# Editing a nanobody against a Lacticaseibacillus rhodanese-like protein

The target was a rhodanese-like domain-containing protein from Lacticaseibacillus.

Target sequence: MTRRYKQYGGEIDGAQFEETMRKAQVIDLRESRDFHKSHVMGARNVPYSQFKEKIVGLRKDLPIYMYDMTGAVSLRAARRFQKAGFTQIYWLKNGFDQWSGKTKSDRH

Starting nanobody, numbered sequentially along the chain: QVQLQESGGGLVQAGGSLRLSCAASGTIVSENGMGWYRQAPGKERELVAGILELGLTAYADSVKGRFTISRDNAKNTVYLQMNSLKPEDTAVYYCAVDPDDDDSDDPFAMYWGQGTQVTVSS

Computed backbone of the complex, before any changes:
Amino acid sequence: MTRRYKQYGGEIDGAQFEETMRKAQVIDLRESRDFHKSHVMGARNVPYSQFKEKIVGLRKDLPIYMYDMTGAVSLRAARRFQKAGFTQIYWLKNGFDQWSGKTKSDRH
Amino acid sequence: QVQLQESGGGLVQAGGSLRLSCAASGTIVSENGMGWYRQAPGKERELVAGILELGLTAYADSVKGRFTISRDNAKNTVYLQMNSLKPEDTAVYYCAVDPDDDDSDDPFAMYWGQGTQVTVSS
């Protein structure tokens, strides 16, 4: 039980994140301004500053693939997902700053 | 209330080792997110290592393989074993508690120790 739980969480690099993200809920923890400028294709914005309010609609039976700008708040966000009942929690090594995969912009 | 006492800092030659300790009171280290942060002059405070309630850990890339975070629940203490120290590891090291959201409406709030200076000479 404990060993399986640990296997469902942790830091993953950009290549692994991009390869496997289609089966996950992709979460952008940055503020909305940064999200709208550019974000990982398919990401939903859940600003860490509004975490409690914004996670209500997320499915607990699907993996969380999250990122912030640099990785600075990812462990704290992982803890908060875990306490909210999520068990498959992964985050992007070095954050969006070093992402080289597909992106989207919400500019007019 | 929450109090964190760091110890174990000091002056060490490059390649040496230090073990930092953080004794906690007013909180239980196994029931909170715990971390070590560092701040060098002119730089922002950065996460060095963290450990969650169920044992999940994370490390800054610059310290992976050299530093190990651990805890002793019976002593309510968190440790940072620092091996193969480099001059760039020179900083004030802070112990921190990531509190429950119910204890604060600010998701960025943390409880901090006073810090302990680590200086690595060449």
């Amino acid at each position: 039980m404990t060993r399986r739980y640990k296997q469902y969480g942790g830091e993953i690099d950009g290549a692994q994140f991009e390869e496997t993200m289609r089966k996950a809920q992709v979460i952008d923890l940055r503020e909305s301004r940064d999200f709208h400028k550019s974000h990982v294709m398919g990401a939903r914005n859940v600003p860490y500053s509004q975490f409690k309010e914004k996670i209500v609609g997320l499915r607990k039976d699907l993996p969380i693939y999250m990122y912030d700008m640099t990785g600075a708040v990812s462990l704290r966000a992982a803890r908060r997902f875990q306490k909210a009942g999520f068990t498959q929690i992964y985050w992007l090594k070095n954050g969006f700053d070093q992402w080289s995969g597909k992106t989207k912009s919400d500019r007019h | 209330q929450v109090q964190l006492q760091e110890s174990g800092g000091g002056l060490v030659q490059a390649g040496g080792s230090l073990r930092l300790s953080c004794a906690a009171s007013g909180t239980i280290v196994s029931e909170n997110g715990m971390g070590w942060y560092r701040q060098a002059p002119g730089k922002e405070r950065e996460l060095v290592a963290g450990i969650l309630e169920l044992g999940l850990t994370a490390y800054a890339d610059s310290v992976k393989g050299r530093f190990t975070i651990s805890r002793d629940n019976a002593k309510n203490t968190v440790y940072l074993q620092m091996n193969s120290l480099k001059p760039e590891d020179t900083a004030v090291y802070y112990c921190a508690v990531d509190p429950d959201d119910d204890d604060s409406d600010d998701p960025f709030a943390m409880y901090w120790g006073q810090g302990t200076q680590v200086t690595v000479s060449s």

Every structure and outcome here reflects a computed view of the interface, not a laboratory measurement.

## A109K

The predicted interaction with the target was essentially unaffected by A109K, so the starting nanobody remained the working design. Ala109, in the binder's CDR3, made a backbone hydrogen bond to target Arg76, and lysine kept it, as suits a contact that needs no particular side chain. Elsewhere, binder Leu52 gained packing against target Tyr8, without evident benefit.

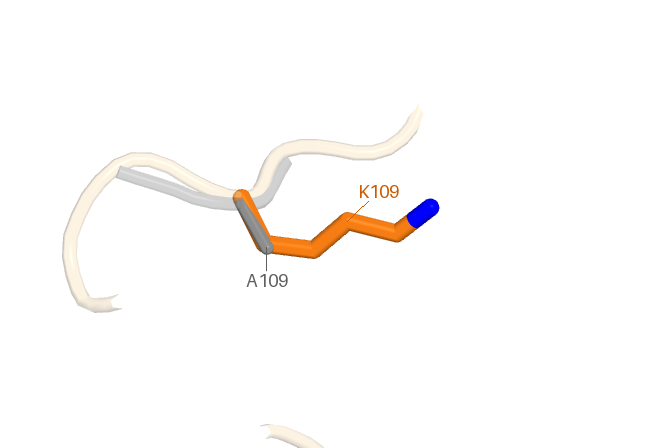
A109K, with the old side chain gray and the new one orange; target residues, blue in the close-ups, are too distant to appear here. Dashes in these pictures mark polar contacts in a single prediction; a bond that most other predictions lack is treated as absent in the text.

## G33R

With G33R applied, predicted binding went down sharply. Gly33 in CDR1 had only grazed target Arg79, and the mutant could not be placed confidently on the target. A long, positive side chain probably had too little room here and faced repulsion from the target's arginines.

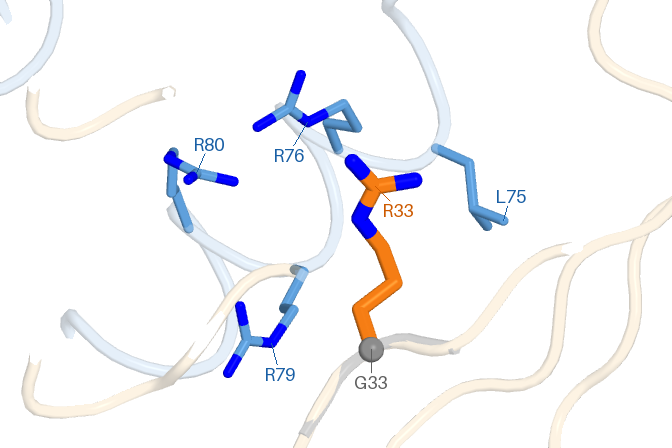
G33R laid onto the working design's pose, with target Leu75, Arg76, Arg79 and Arg80.

## F108R

The F108R mutant was expected to bind far less tightly than the working design. Phe108 in CDR3 had rested against target Tyr48 and Ser49, with a backbone hydrogen bond to Arg76. With arginine, no reliable binding arrangement emerged, plausibly because the edit removed aromatic packing and put a like charge near target Arg76.

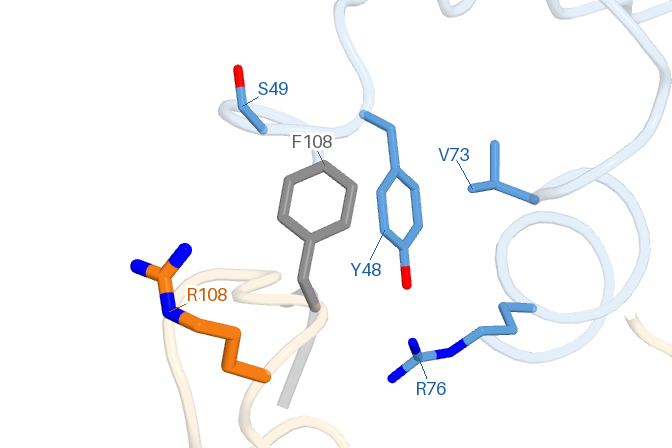
F108R superimposed on the working design's pose, with target Tyr48, Ser49, Val73 and Arg76.

## D98G

As modelled, the D98G mutant engaged the target much less strongly than the working design did. Asp98 in CDR3 had formed salt bridges with target Arg76, Arg79 and Arg80, packed against the first two, and made a backbone hydrogen bond to Arg79. Glycine left the binder's placement uncertain. Losing the carboxylate that paired with this positive cluster was the likely cause, though added loop flexibility may have contributed.

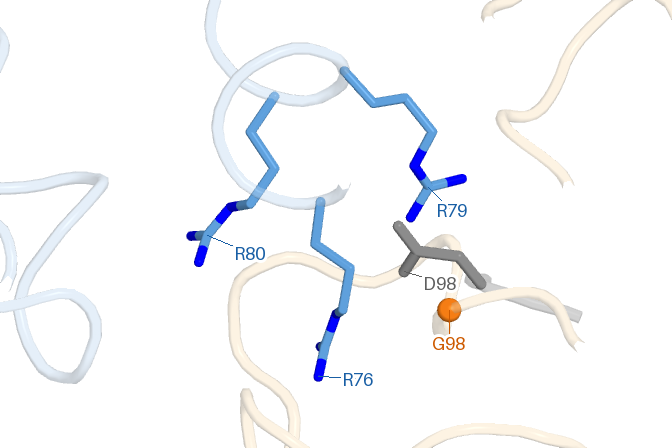
D98G with target Arg76, Arg79 and Arg80.

## E31W

Once E31W was introduced, binding was expected to decrease relative to the working design. Glu31 in CDR1 had only brushed target Arg79, and tryptophan found no stable contact. Binder Glu53 also lost its packing and salt bridge with Arg79. The bulky ring may have disturbed the neighboring loop, and removing a negative charge may have reduced attraction to this basic surface.

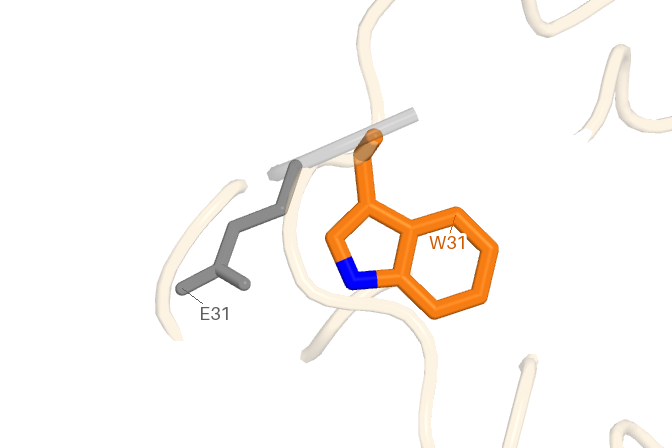
E31W, with no target residue near enough to be drawn.

## M110E

The computed interaction suffered badly with M110E. Met110 in CDR3 had packed against target Arg76, whereas the glutamate mutant had no dependable docked position. Although an acid might seem a natural partner for arginine, this site may instead need a nonpolar side chain to lie against it.

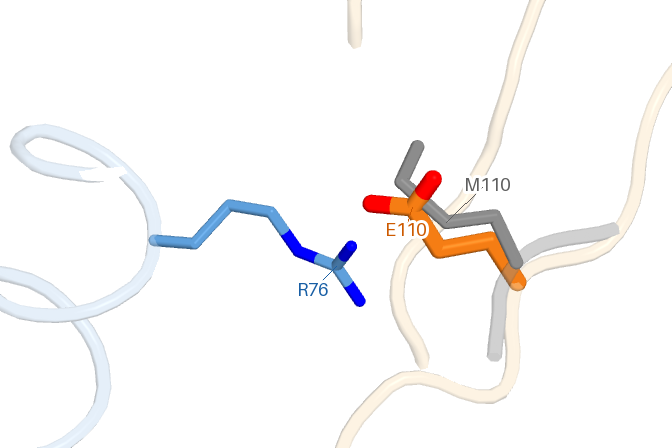
M110E laid onto the working design's pose, with target Arg76.

## D98S

When D98S was applied, predicted binding went down. The binder's Asp98 had bridged target Arg76, Arg79 and Arg80, and with serine the complex could not be modelled with confidence. Serine can form hydrogen bonds and is less flexible than glycine, so the two mutants together pointed to the missing negative charge as their shared problem.

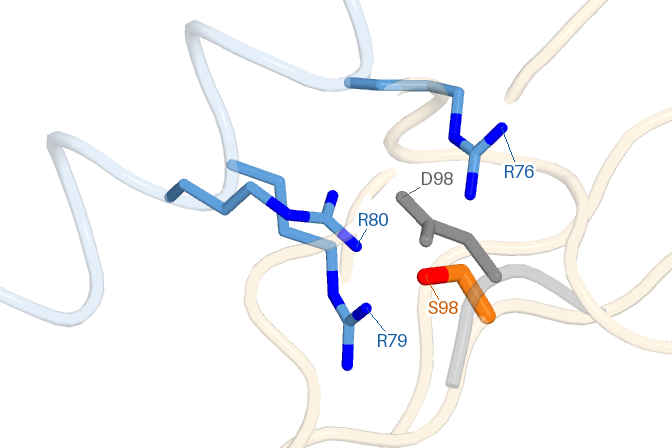
D98S superimposed on the working design's pose, with target Arg76, Arg79 and Arg80.

## I51V

The I51V mutant was predicted to bind more tightly and became the working design. Ile51 in CDR2 had only marginal contact with target Leu75, as did the valine that replaced it, so the contacts did not explain the gain. The smaller branched side chain might have let the loop settle differently.

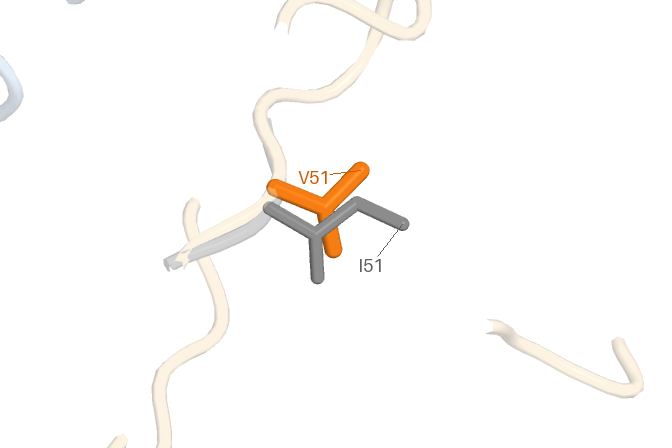
I51V, with no target residue close enough to be shown.

## D101E on the I51V design

In the prediction, the D101E mutant engaged the target about as strongly as the working design did, and the edit was not kept. Asp101 in CDR3 packed against target Lys52 and formed a salt bridge with Arg80. The longer glutamate preserved both and also packed against Arg80, which apparently added little.

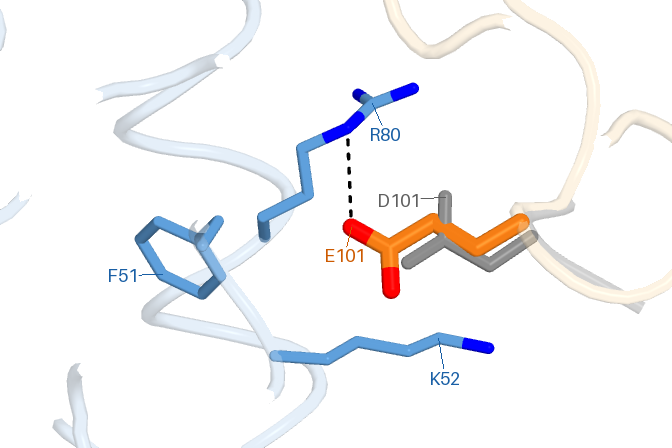
D101E with target Phe51, Lys52 and Arg80.

## L52I

With L52I in place, binding was expected to increase, and the edit joined I51V in the working design. Both leucine and isoleucine at this CDR2 position packed against Leu75, Ala78 and Arg79 on a target helix. The new contact lay nearby, where binder Leu54 now met target Gln82. Isoleucine branches closer to the backbone and may have adjusted the loop's fit while preserving its hydrophobic packing.

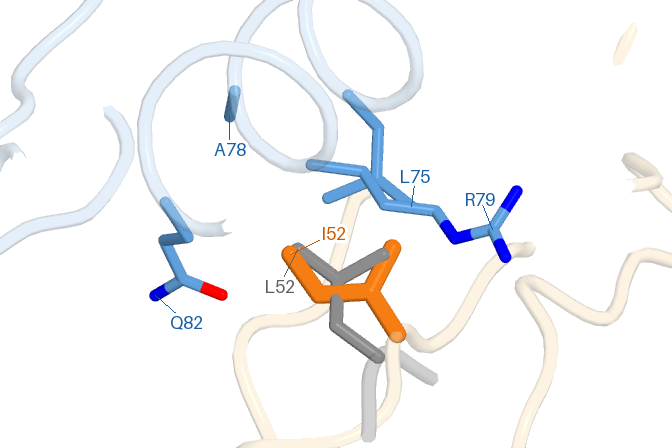
L52I with target Leu75, Ala78, Arg79 and Gln82.

## D101E on the I51V+L52I design

The modelled interaction was again largely unaffected by D101E, and aspartate stayed. This time glutamate held no steady contact, giving up the packing against target Lys52 and the salt bridge with Arg80. Binder Ile52 also lost its packing with target Ala78, as did binder Leu56 with target Gln7. The level outcome despite these losses suggested that position 101 contributed only modestly.

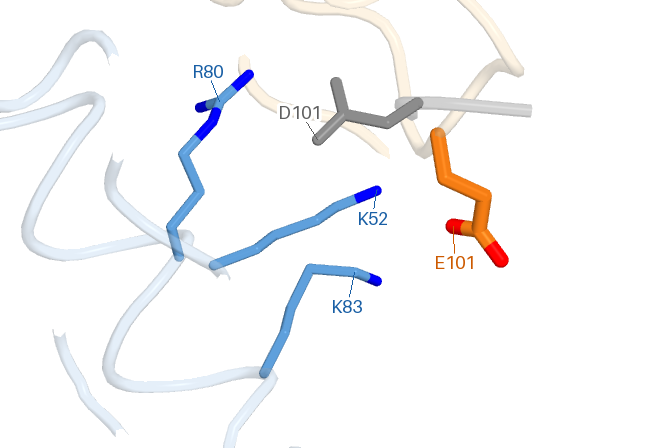
D101E with target Lys52, Arg80 and Lys83.

## P107I

Applying P107I sent predicted binding steeply down. Pro107 in CDR3 had nestled against target Tyr48 and Ser49 and made backbone hydrogen bonds to Tyr48 and Arg76. The mutant yielded no trustworthy complex. Proline's ring probably held the backbone in shape for those bonds, which isoleucine could not do.

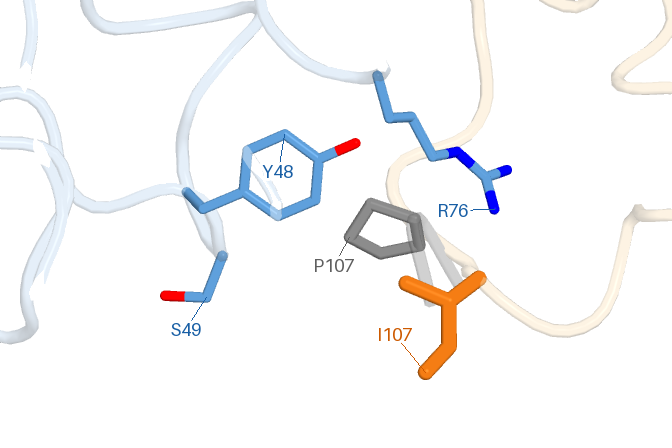
P107I with target Tyr48, Ser49 and Arg76.

## P107L

The P107L mutant was expected to bind much less tightly than the working design. As with isoleucine, the binder had no well-defined position once the proline against target Tyr48 and Ser49 was gone. The same result from two differently branched side chains suggested that hydrophobicity could not replace proline's compact, rigid shape.

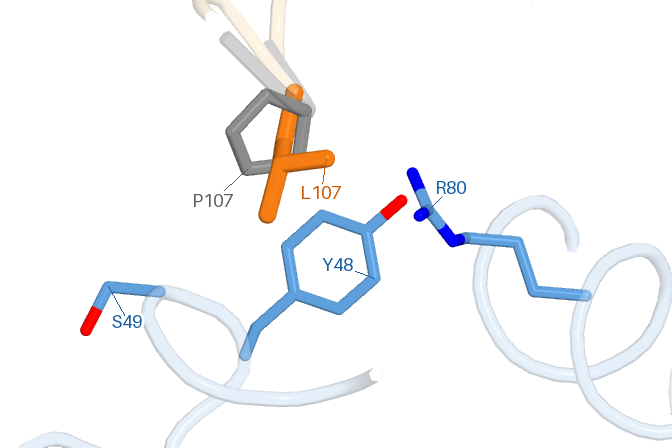
P107L with target Tyr48, Ser49 and Arg80.

## P99R

As computed, the P99R mutant engaged the target less strongly than the working design did. Pro99 in CDR3 had made a backbone hydrogen bond to target Arg79, whereas arginine only skimmed Arg79 and Arg80. Binder Asn32 gained a hydrogen bond to Arg79, but binder Asp101 lost its salt bridge with Arg80, and binder Leu56 its packing against target Gln7. Charge repulsion and a looser loop were both plausible causes.

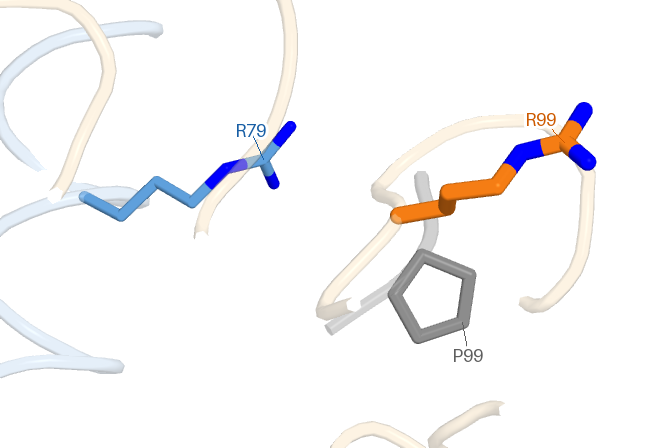
P99R with target Arg79.

## D98P

Once D98P was made, binding was expected to fall far below that of the working design. Proline had no charge to replace the binder's salt bridges with target Arg76, Arg79 and Arg80, and no convincing bound arrangement was found. It may also have strained the backbone, but loss of the carboxylate was what it shared with glycine and serine.

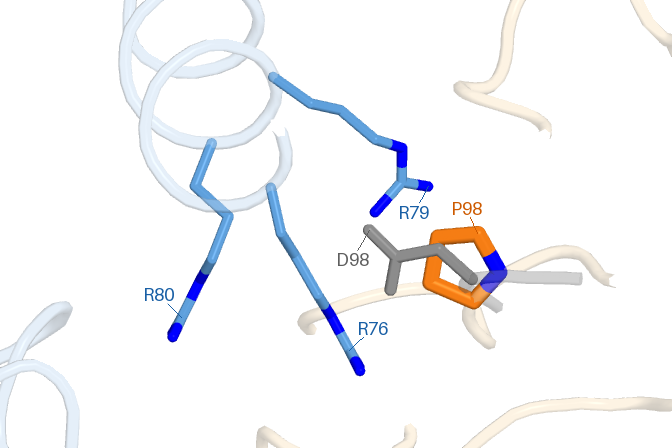
D98P with target Arg76, Arg79 and Arg80.

## L54S

The predicted interaction benefited from L54S, and the edit was carried forward. Leu54 in CDR2 had simply leaned on target Gln82. Serine hydrogen-bonded to that residue and packed against target Gln7. A small hydroxyl-bearing side chain probably suited these polar amides better than a hydrophobic one.

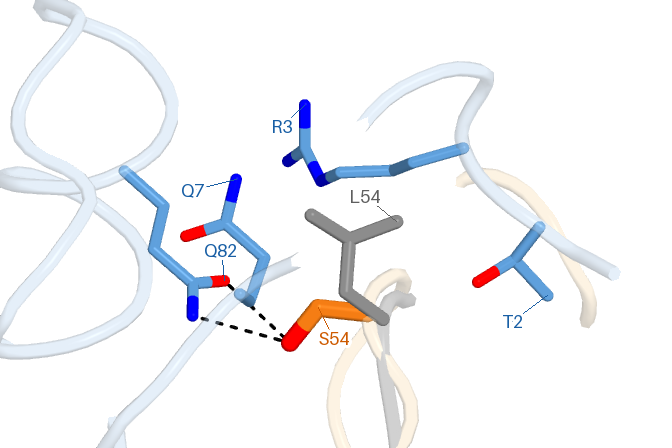
L54S with target Thr2, Arg3, Gln7 and Gln82.

## I51V+L52I+L54S

The best design overall carried I51V+L52I+L54S, all in CDR2. It was predicted to bind far better than the starting nanobody, and its interface was modelled with confidence.

Final sequence: QVQLQESGGGLVQAGGSLRLSCAASGTIVSENGMGWYRQAPGKERELVAGVIESGLTAYADSVKGRFTISRDNAKNTVYLQMNSLKPEDTAVYYCAVDPDDDDSDDPFAMYWGQGTQVTVSS

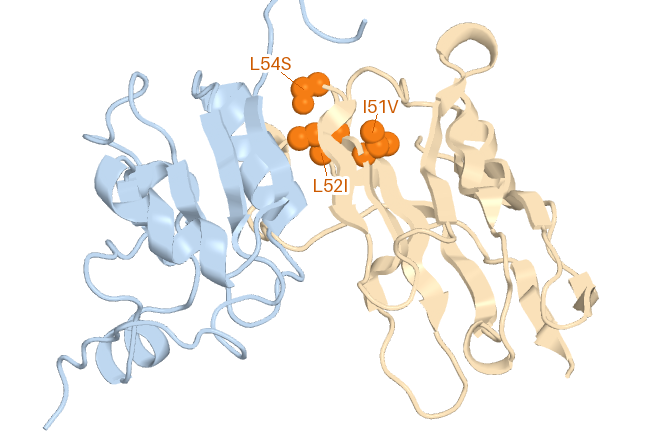
The whole final complex, with the target pale blue, the binder pale orange and the side chains changed by I51V+L52I+L54S as orange spheres.

## What the predictions favored

The predictions favored an acidic CDR3 facing the target's helical Arg76, Arg79 and Arg80. Binder Asp98 appeared central, while position 101 accepted either aspartate or glutamate. Binder Glu53 and Asp100 also formed salt bridges with this helix, and framework Asp61 and Lys64 paired with target Lys93 and Glu11 respectively, though none of these four was edited.

Shape seemed to matter alongside charge. The favored binder kept rigid Pro107 and aromatic Phe108 against target Tyr48 and Ser49, and nonpolar Met110 against target Arg76. Position 109, which bonded through its backbone, tolerated lysine. In CDR2, the predictions preferred the smaller valine at 51, hydrophobic isoleucine at 52 against target Leu75 and Arg79, and polar serine at 54 beside target Gln82.

The predictions argued against removing the binder's charge at 98, replacing Pro107 with a bulkier aliphatic residue, putting tryptophan at 31 or glutamate at 110, and introducing arginine at 33, 99 or 108, close to the target's own arginines.